Antibody variants against a bacterial PC4 domain protein

The target is a bacterial transcriptional coactivator p15 (PC4) C-terminal domain-containing protein, or possibly one domain of it.

Target sequence: MSQPAIKFRDGCLQVVVWRNTSTEGKTYYTVNPQRSYKTGDDTWKESDSLNGDDLLPMAELLREAYRWIREQKKADAMGRKEADQVTAK

Starting antibody Fv, numbered sequentially along each chain: VH: QVQLQQWGAGLLKPSETLSLTCAVYGGFFSSYSDSWIRQPPGKGLEWIGEIFQAGNTNYNPSLKSRVTMSVDTSKNQFSLKVSSVTAADTAVYFCARESIGDRPSMVWGKGTTVTVSS VL: QSVLTQPPSASGTPGQRVSISCSGSSSNIGSRSVWWYQQLPGTAPKLLIFFNDKRPSGVPDRFSGSKSGTSASLAISGLRSEDEADYYCAAEEGYSNWEVFGTGTKVTVL

The two are predicted to dock like this:
């Protein structure tokens, strides 16, 4: 099951991190970079396309997502160790 | 359209735990995050924290030790707890939901007044 | 706690232009986007400006935002009685996912 776990944003740019579980029960993370924009009828939509000026800000958001995922993997592993100790009783 | 309804105890004594719930009606959100913001009487806004559908949270550093948020996706609800309250926690508390990935949107509740007696 | 500083009040007559300043630091306004919220009396805040100068759908173009250095500004041109409200700037503190609000400005229409 895929669920949003965290979002990093910089104005119209956002990076969403999704938590997933494989068929073997392993947790893994996928990342959705997106840009919001205004259409000609004055509504806001999302796009996977970036403007040139968005590249460096998006790179910084992706770097933050990578750091978060690394820390989250440590936390997930620590929780697994606690569960294993309870089950061994 | 989409509406947020809030409820919880409005009058507390010092050291008690504040507990508020927010429910979302009148729309569908496939992906979202939920937040709480408070406003002391006659003062400005203070962001408390946010929670994502996966259960991950981010909290205001000054409140982090006392704050717990939770979600119940089956009921389309999310909750806030603030432990060990004092008079400084007296405020109007707002819940809000932000859509993720579809279109930028944010919907706020009407607020719940919480008073902590002295 | 980090805070963004705004003047406590501003006023004007209908049709005039009112500007609200928001002063922060290099770690928030200086490096991150500024948001503005409007809070009408007795109501929840409403997003007015995002990404320094962008308006959500439905926000009139008489509201404009700008940013320079570690300061931001909201301008209301063609002031109307319905603009009487509290206005808050906001910015994220670094990449912490912590949103920091300004001290708030009450706009009065004379």
């Amino acid at each position: 099951m895929s669920q949003p776990a965290i979002k990093f944003r910089d104005g119209c740019l956002q990076v969403v991190v999704w938590r997933n579980t494989s068929t073997e029960g392993k947790t893994y993370y996928t990342v959705n970079p997106q840009r919001s924009y205004k259409t000609g009828d004055d509504t806001w939509k999302e796009s996977d396309s970036l403007n040139g000026d968005d590249l460096l800000p998006m790179a910084e958001l992706l770097r933050e997502a990578y750091r978060w995922i690394r820390e989250q993997k440590k936390a997930d592993a620590m929780g697994r160790k606690e569960a294993d100790q309870v089950t061994a009783k | 359209q989409v509406q947020l309804q809030q409820w919880g105890a409005g009058l507390l004594k010092p050291s008690e735990t504040l507990s508020l719930t927010c429910a979302v009606y009148g729309g569908f959100f496939s992906s979202y995050s939920d937040s709480w913001i408070r406003q002391p009487p006659g003062k400005g806004l203070e962001w408390i924290g946010e929670i994502f559908q996966a259960g991950n949270t981010n909290y205001n550093p000054s409140l982090k030790s006392r704050v717990t948020m939770s979600v119940d996706t089956s009921k389309n609800q999310f909750s806030l707890k603030v432990s060990s309250v004092t008079a400084a926690d007296t405020a109007v508390y707002f819940c809000a939901r932000e859509s993720i990935g579809d279109r930028p949107s944010m919907v706020w509740g009407k607020g719940t007044t919480v008073t902590v007696s002295s | 706690q980090s805070v963004l500083t705004q003047p406590p009040s501003a006023s004007g007559t209908p049709g005039q232009r009112v500007s609200i300043s928001c002063s922060g630091s290099s770690s928030n306004i200086g490096s991150r986007s500024v948001w503005w919220y409007q809070q009408l009396p007795g109501t929840a805040p409403k997003l007015l400006i995002f990404f320094n100068d962008k308006r959500p759908s439905g926000v009139p173009d008489r509201f404009s935002g700008s940013k320079s250095g570690t300061s931001a500004s909201l301008a209301i041109s063609g002031l109307r009685s319905e603009d009487e409200a509290d206005y808050y700037c906001a910015a994220e503190e670094g990449y912490s996912n912590w949103e920091v609000f300004g001290t708030g400005t009450k706009v009065t229409v004379l």

Every structure and every change in binding described here is a computed prediction, not a measurement.

1. What happens when the starting design takes the mutation heavy S99→R? It ranks about the same. In CDR-H3, the serine only grazes target K7, and the arginine finds no lasting partner. Heavy E50 gains a salt bridge to target K7 and light N97 a hydrogen bond to its backbone, but these bring no clear advantage. The starting design remains the current lead.

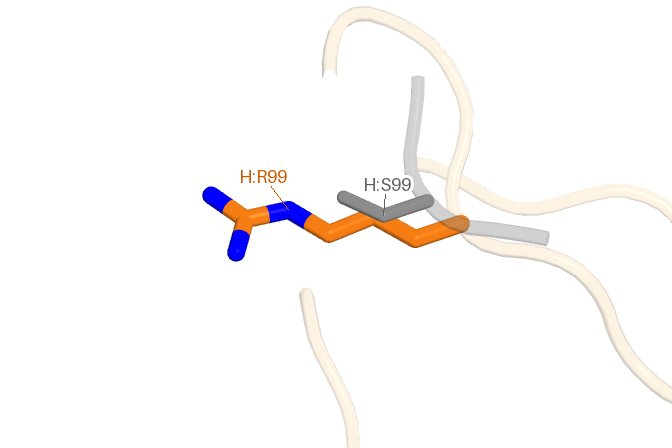
Heavy S99→R is shown with the old side chain in gray and the new one in orange, with no target residue (blue in these close-ups) near enough to be drawn. In every panel, a dashed line is a polar contact in that particular model; a bond that most other predictions lack is treated as absent in the text.

2. How does heavy N56→G fare in CDR-H2? The variant is predicted to bind far worse. The asparagine rests against target A5 and W68 and hydrogen-bonds to target Q72, whereas the glycine variant cannot be placed reliably on the target. Removing the side chain probably sacrifices those contacts and may also loosen the loop. The asparagine stays.

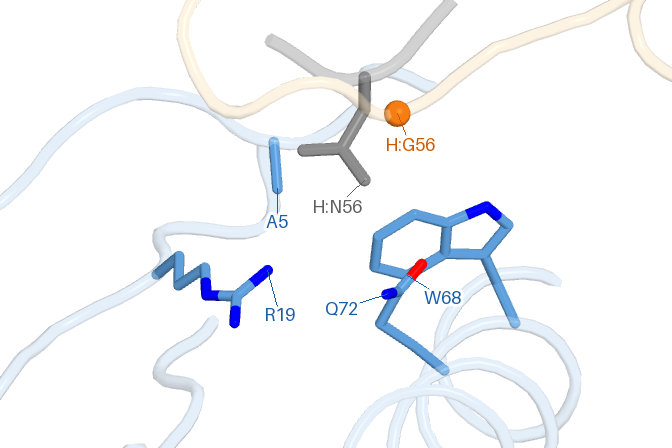
Heavy N56→G is shown with target A5, R19, W68 and Q72.

3. What comes of pairing heavy A54→S with heavy R103→K? The pair ranks worse than the current lead and is dropped. In CDR-H2, serine keeps alanine's backbone hydrogen bond with target P4, adds another to that backbone and still touches target A5, but it loses target Q3 and R19. Nearby, heavy N56 trades its bond to target Q72 for one to the backbone of target A5. In CDR-H3, lysine lies against target W44 as arginine does. The contacts point toward CDR-H2, though neither mutation can be blamed alone.

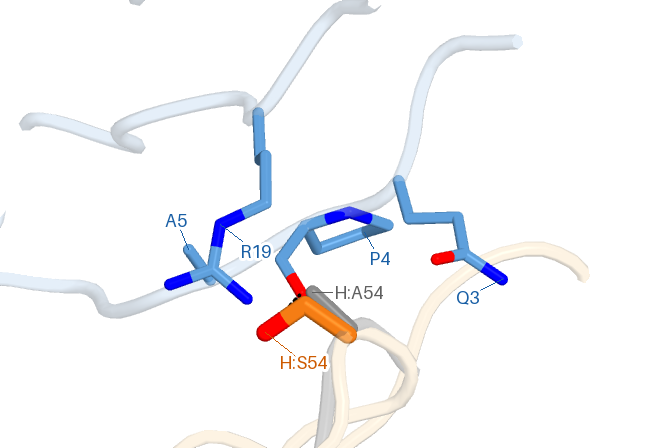
Heavy A54→S is shown with target Q3, P4, A5 and R19.

4. What do heavy S31→A and light R32→K do together? They are expected to enhance affinity, and both enter the current lead. In CDR-H1, alanine sits against target W18 just as serine does. In CDR-L1, lysine preserves arginine's hydrogen bond to the backbone of target R9, and light F51 gains a contact with that same residue. A methyl group may suit the tryptophan ring better than a hydroxyl does, but this step cannot divide the credit.

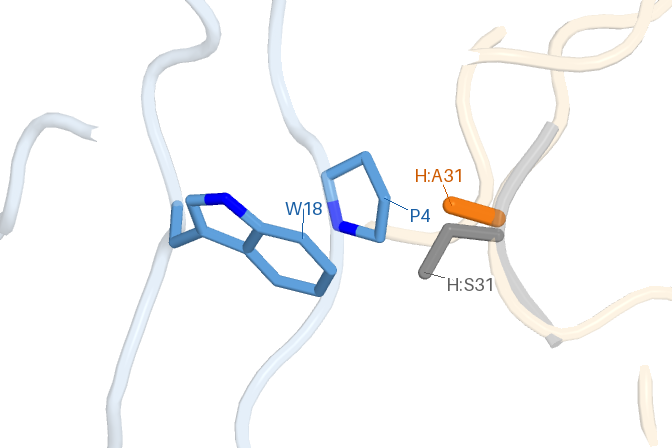
Heavy S31→A is shown with target P4 and W18.

5. What is the effect of light Y95→L in CDR-L3? The result is expected to be a much weaker binder, so it is set aside. Tyrosine spans target F8 and the helical residues E60, L61 and E64, while leucine reaches only E64. Light N97 also loses its contact with target I6. This patch seems to need the length and flat face of the ring, beyond simple hydrophobicity.

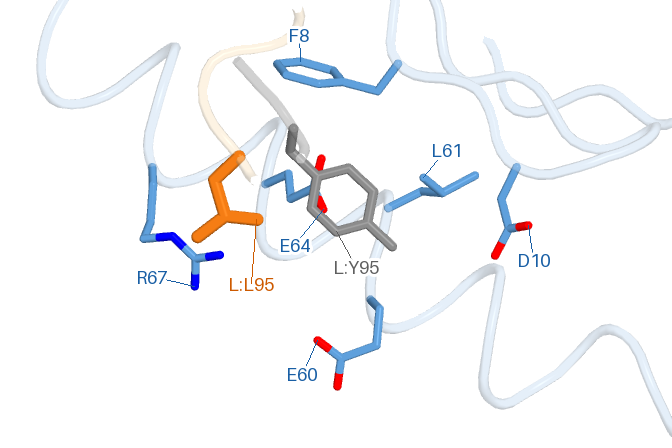
Light Y95→L is shown with target F8, D10, E60, L61, E64 and R67.

6. How about light Y95→I together with light N97→L? This combination ranks far worse and is not kept. Isoleucine holds none of the tyrosine's contacts. Asparagine, in the same loop, touches target I6 and hydrogen-bonds to the backbone of target K7, whereas leucine leans on target F8. Light K32 also loses its bond to target R9. Either mutation could contribute, although step 5 suggests that losing the tyrosine is costly in itself.

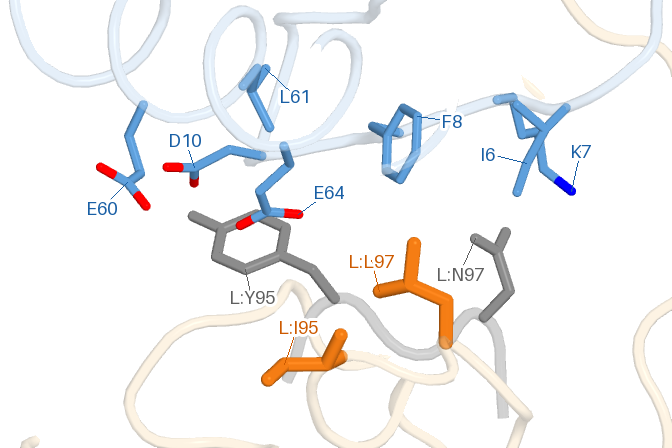
Light Y95→I and N97→L are shown with target I6, K7, F8, D10, E60, L61 and E64.

7. What if heavy A54→S is combined with light E92→D? The change is computed to be strongly unfavorable, and the current lead stands. Serine again adds a hydrogen bond to the backbone of target P4 and loses target Q3, this time keeping R19. In CDR-L3, the shorter aspartate gives up glutamate's faint contact with target R9. Light N97 shifts from target I6 to F8, and heavy S33 gains a bond to target K7. These modest changes do not readily explain so large a drop.

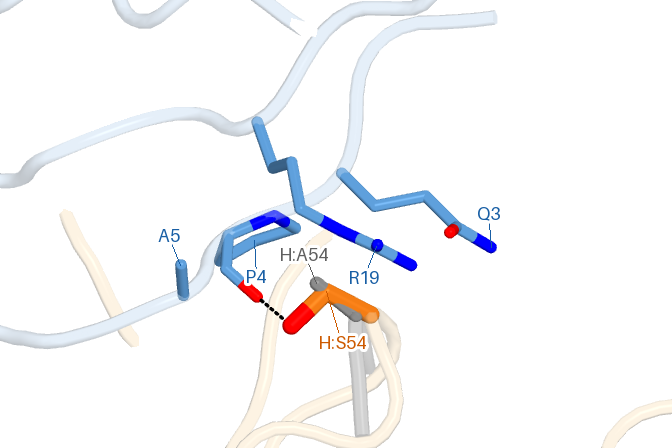
Heavy A54→S is shown beside target Q3, P4, A5 and R19.

8. Where does light S33→G leave the design? It ranks roughly level with the current lead and is not adopted. The CDR-L1 serine hydrogen-bonds to the backbone of target G11, while glycine makes no persistent contact. Light F51 loses target R9, and heavy I100 picks up target P4. The serine's bond appears either dispensable or offset by the new packing.

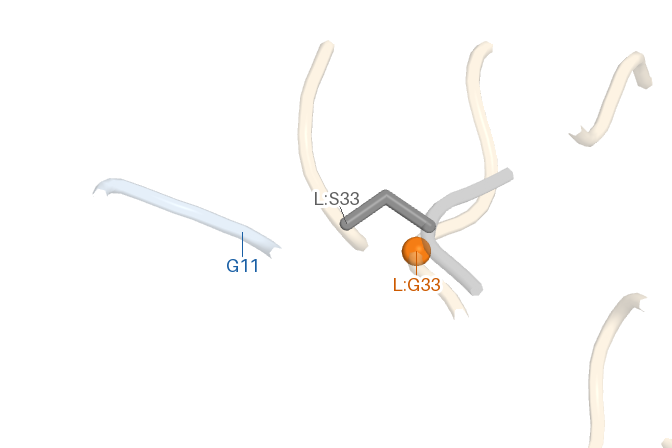
Light S33→G is shown with target G11.

9. How does the design respond to light Y95→V? It is predicted to bind much worse, so tyrosine is retained. Valine only brushes target F8 and misses the helix entirely. Light K32 loses its bond to target R9, and light N97 moves from target I6 to F8. As with leucine and isoleucine, a smaller aliphatic side chain seems unable to cover the patch or keep neighboring contacts in place.

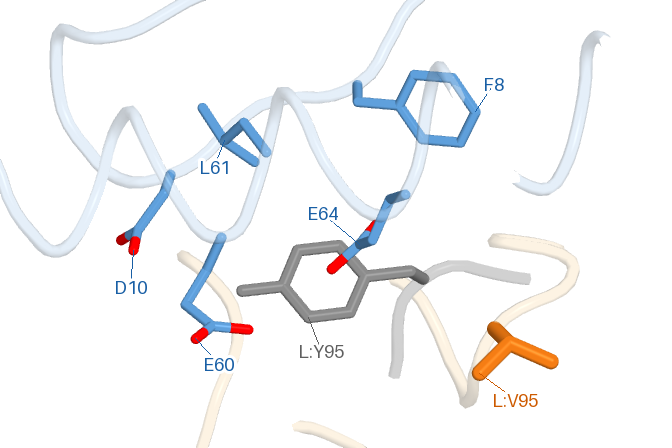
Light Y95→V is shown with target F8, D10, E60, L61 and E64.

10. What does heavy R103→F do in CDR-H3? The variant is expected to be a stronger binder and becomes the current lead. Both side chains lie against target W44, and no other contact changes. The likely gain is in the quality of that contact, since a phenyl ring can meet the tryptophan without the cost of partly burying a charge.

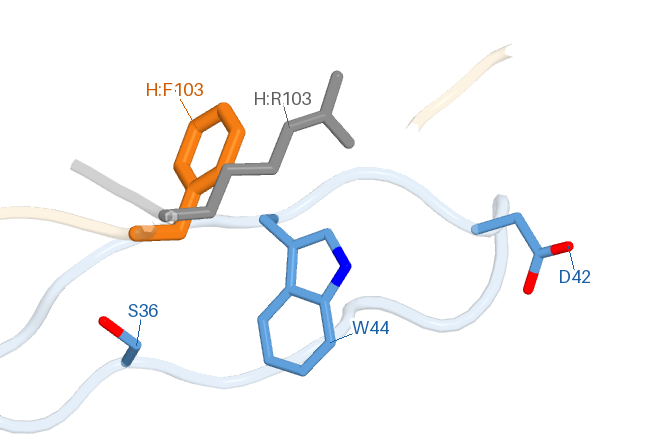
Heavy R103→F is shown with target S36, D42 and W44.

11. What follows from heavy F52→Y plus heavy D102→N? Predicted binding is essentially unchanged, and neither is carried forward. In CDR-H2, tyrosine keeps phenylalanine's contacts with target A5, I6 and K7 and adds P4. In CDR-H3, aspartate makes a backbone hydrogen bond to target Q14 but puts its negative charge near target E46. Asparagine removes that charge, and its backbone bonds to E46 instead. The mutations may each be neutral, or they may cancel.

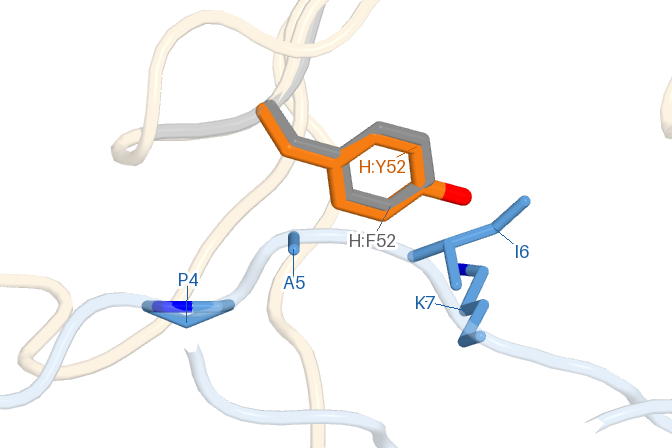
Heavy F52→Y is shown with target P4, A5, I6 and K7.

12. How does heavy D34→W in CDR-H1 compare? It ranks far worse and is discarded. Neither residue has a stable contact with the target, yet heavy A31 loses target W18 and heavy F103 loses target W44, while heavy Y32 comes to rest on target P4 and V16. The bulky tryptophan probably acts indirectly, by displacing the antibody's own loops.

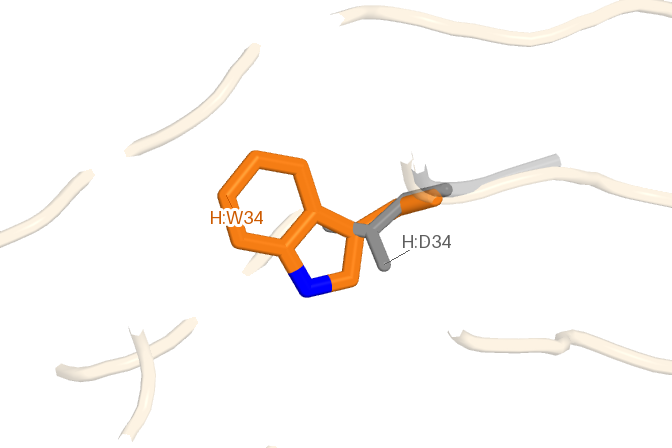
Heavy D34→W is shown with no target residue near enough to be drawn.

13. What about heavy G101→S in CDR-H3? It is computed to be roughly neutral, and glycine stays. Glycine's backbone hydrogen-bonds to target Q14, whereas serine only skims target E46 and heavy I100 takes over the Q14 bond. Heavy D102 no longer sits close to target E46, heavy F103 trades target W44 for R9, and light W35 loses target R9. The gains and losses appear to balance.

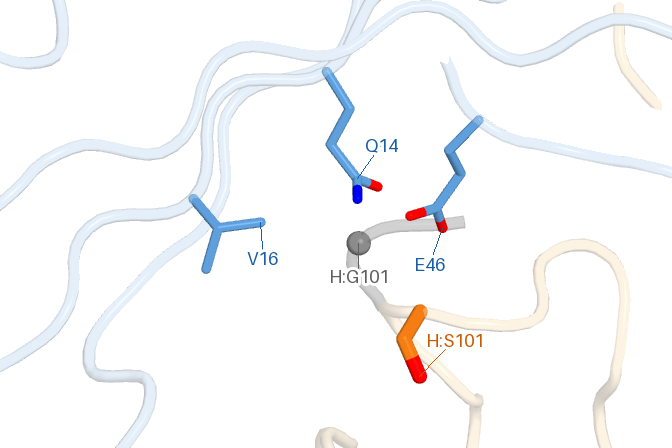
Heavy G101→S is shown with target Q14, V16 and E46.

14. What results from heavy A54→K? It is expected to reduce affinity sharply and is rejected. Alanine fits among target Q3, A5 and R19 while its backbone pairs with that of target P4. With lysine, no dependable model of the complex emerges. A long, positive side chain plausibly crowds this site and repels R19. A tight site would also fit the poorer showing of both serine variants, though each carries a second mutation.

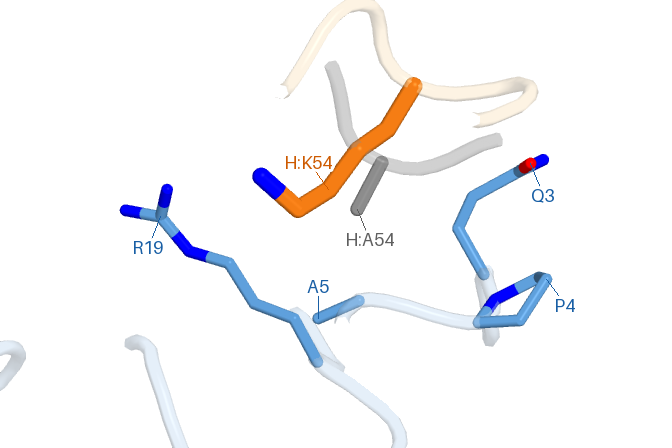
Heavy A54→K is shown with target Q3, P4, A5 and R19.

15. How do heavy F103→L and light N97→Y perform as a pair? They are computed to be unfavorable, leaving the current lead in place. Leucine still touches target W44, though without an aromatic ring. Tyrosine exchanges asparagine's contacts with target I6 and K7 for one with F8, while light Y95 loses target F8 and E60. Light K32 leaves the backbone of target R9 for a salt bridge with target E64. The neighboring tyrosines may compete for space, but the leucine's share of the loss is unknown.

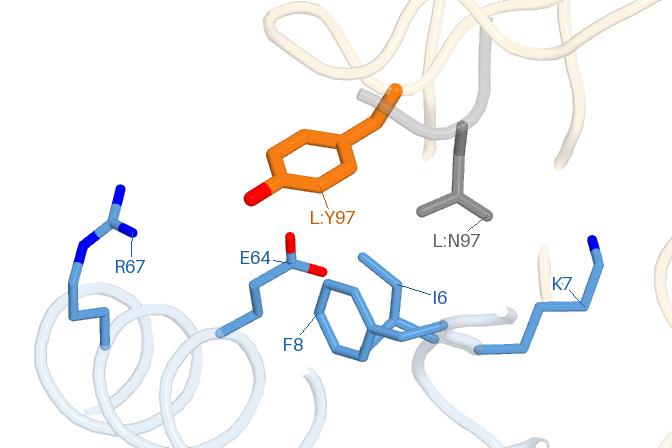
Light N97→Y is shown with target I6, K7, F8, E64 and R67.

16. What happens with heavy Q53→V and light S33→K? The variant is predicted to bind far worse and is not kept. In the current lead, the CDR-H2 glutamine lies against target P4 and pairs with its backbone, and the serine bonds to the backbone of target G11. The mutant complex is too uncertain to assign contacts. Branched valine might distort the backbone pairing, or lysine might be too large where glycine is tolerated.

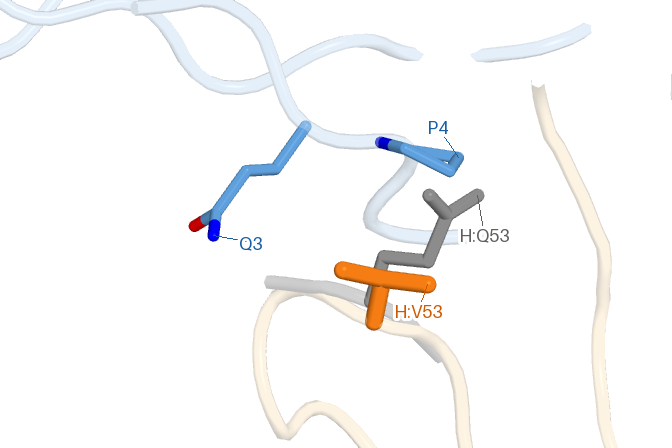
Heavy Q53→V is shown with target Q3 and P4.

17. Where does heavy S33→N in CDR-H1 land? It ranks about even with the current lead, which keeps its serine. Asparagine turns a marginal contact with target K7 into a hydrogen bond, while light Y95 loses target F8. The new bond may do little more than replace bonds to water.

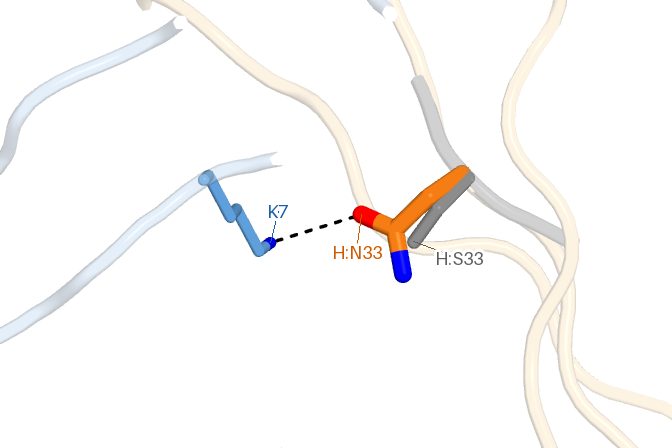
Heavy S33→N is shown with target K7.

18. What is the outcome of heavy D102→S? The design is predicted to bind better and becomes the current lead. Serine keeps the backbone hydrogen bond to target Q14 and settles against target E46, where aspartate brings a like charge. Relief of repulsion probably helps, but it may not be the whole reason, because neutral asparagine gives no gain alongside heavy F52→Y in step 11. Serine's small size and the preserved Q14 bond may matter too.

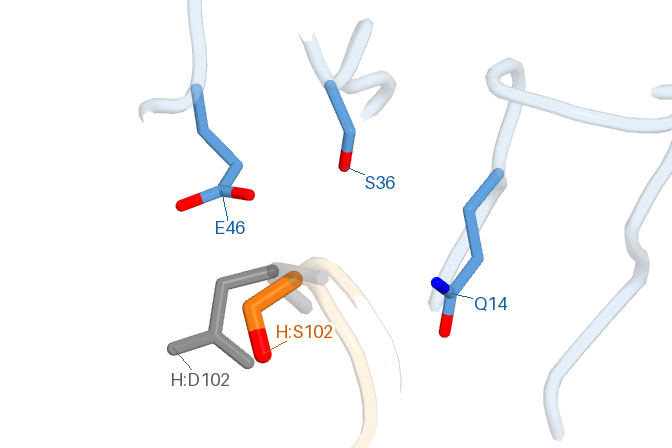
Heavy D102→S is shown with target Q14, S36 and E46.

The best design overall carries heavy S31→A, D102→S and R103→F, together with light R32→K. It ranks far better than the start, and its interface is predicted with confidence.

Final sequence: VH: QVQLQQWGAGLLKPSETLSLTCAVYGGFFSAYSDSWIRQPPGKGLEWIGEIFQAGNTNYNPSLKSRVTMSVDTSKNQFSLKVSSVTAADTAVYFCARESIGSFPSMVWGKGTTVTVSS VL: QSVLTQPPSASGTPGQRVSISCSGSSSNIGSKSVWWYQQLPGTAPKLLIFFNDKRPSGVPDRFSGSKSGTSASLAISGLRSEDEADYYCAAEEGYSNWEVFGTGTKVTVL

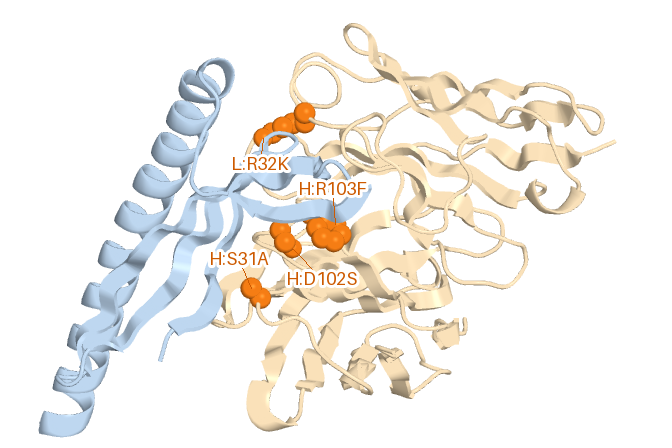
The whole final complex is shown with the target in pale blue, the antibody in pale orange and the side chains that differ from the start as orange spheres.

What does this target want from a binder? Along the target strand from Q3 to K7, the predictions favor a closely fitted CDR-H2. That means an aromatic ring at heavy 52, backbone pairing from heavy Q53 and a small heavy A54, and an asparagine at heavy 56 that reaches target W68 and Q72. At the target's other contacted tryptophans they favor phenylalanine at heavy 103 against W44 and, less certainly, alanine at heavy 31 against W18, which is assessed only together with light K32. Beside target E46, heavy 102 does best as a small, uncharged serine.

On the light chain, the predictions strongly favor tyrosine at 95, lying across target E60, L61 and E64. The best model also has light K32 and N97 bonded to the target backbone, light F50 and K54 against target W44, and heavy E50 and E98 in salt bridges with target K7 and R9, although no step isolates their worth.

The predictions disfavor aliphatic residues at light 95, glycine at heavy 56, lysine at heavy 54 and tryptophan at heavy 34, even though that last position lies off the interface. They also give little reason to pursue extra hydrogen bonds for their own sake, especially at the expense of existing packing.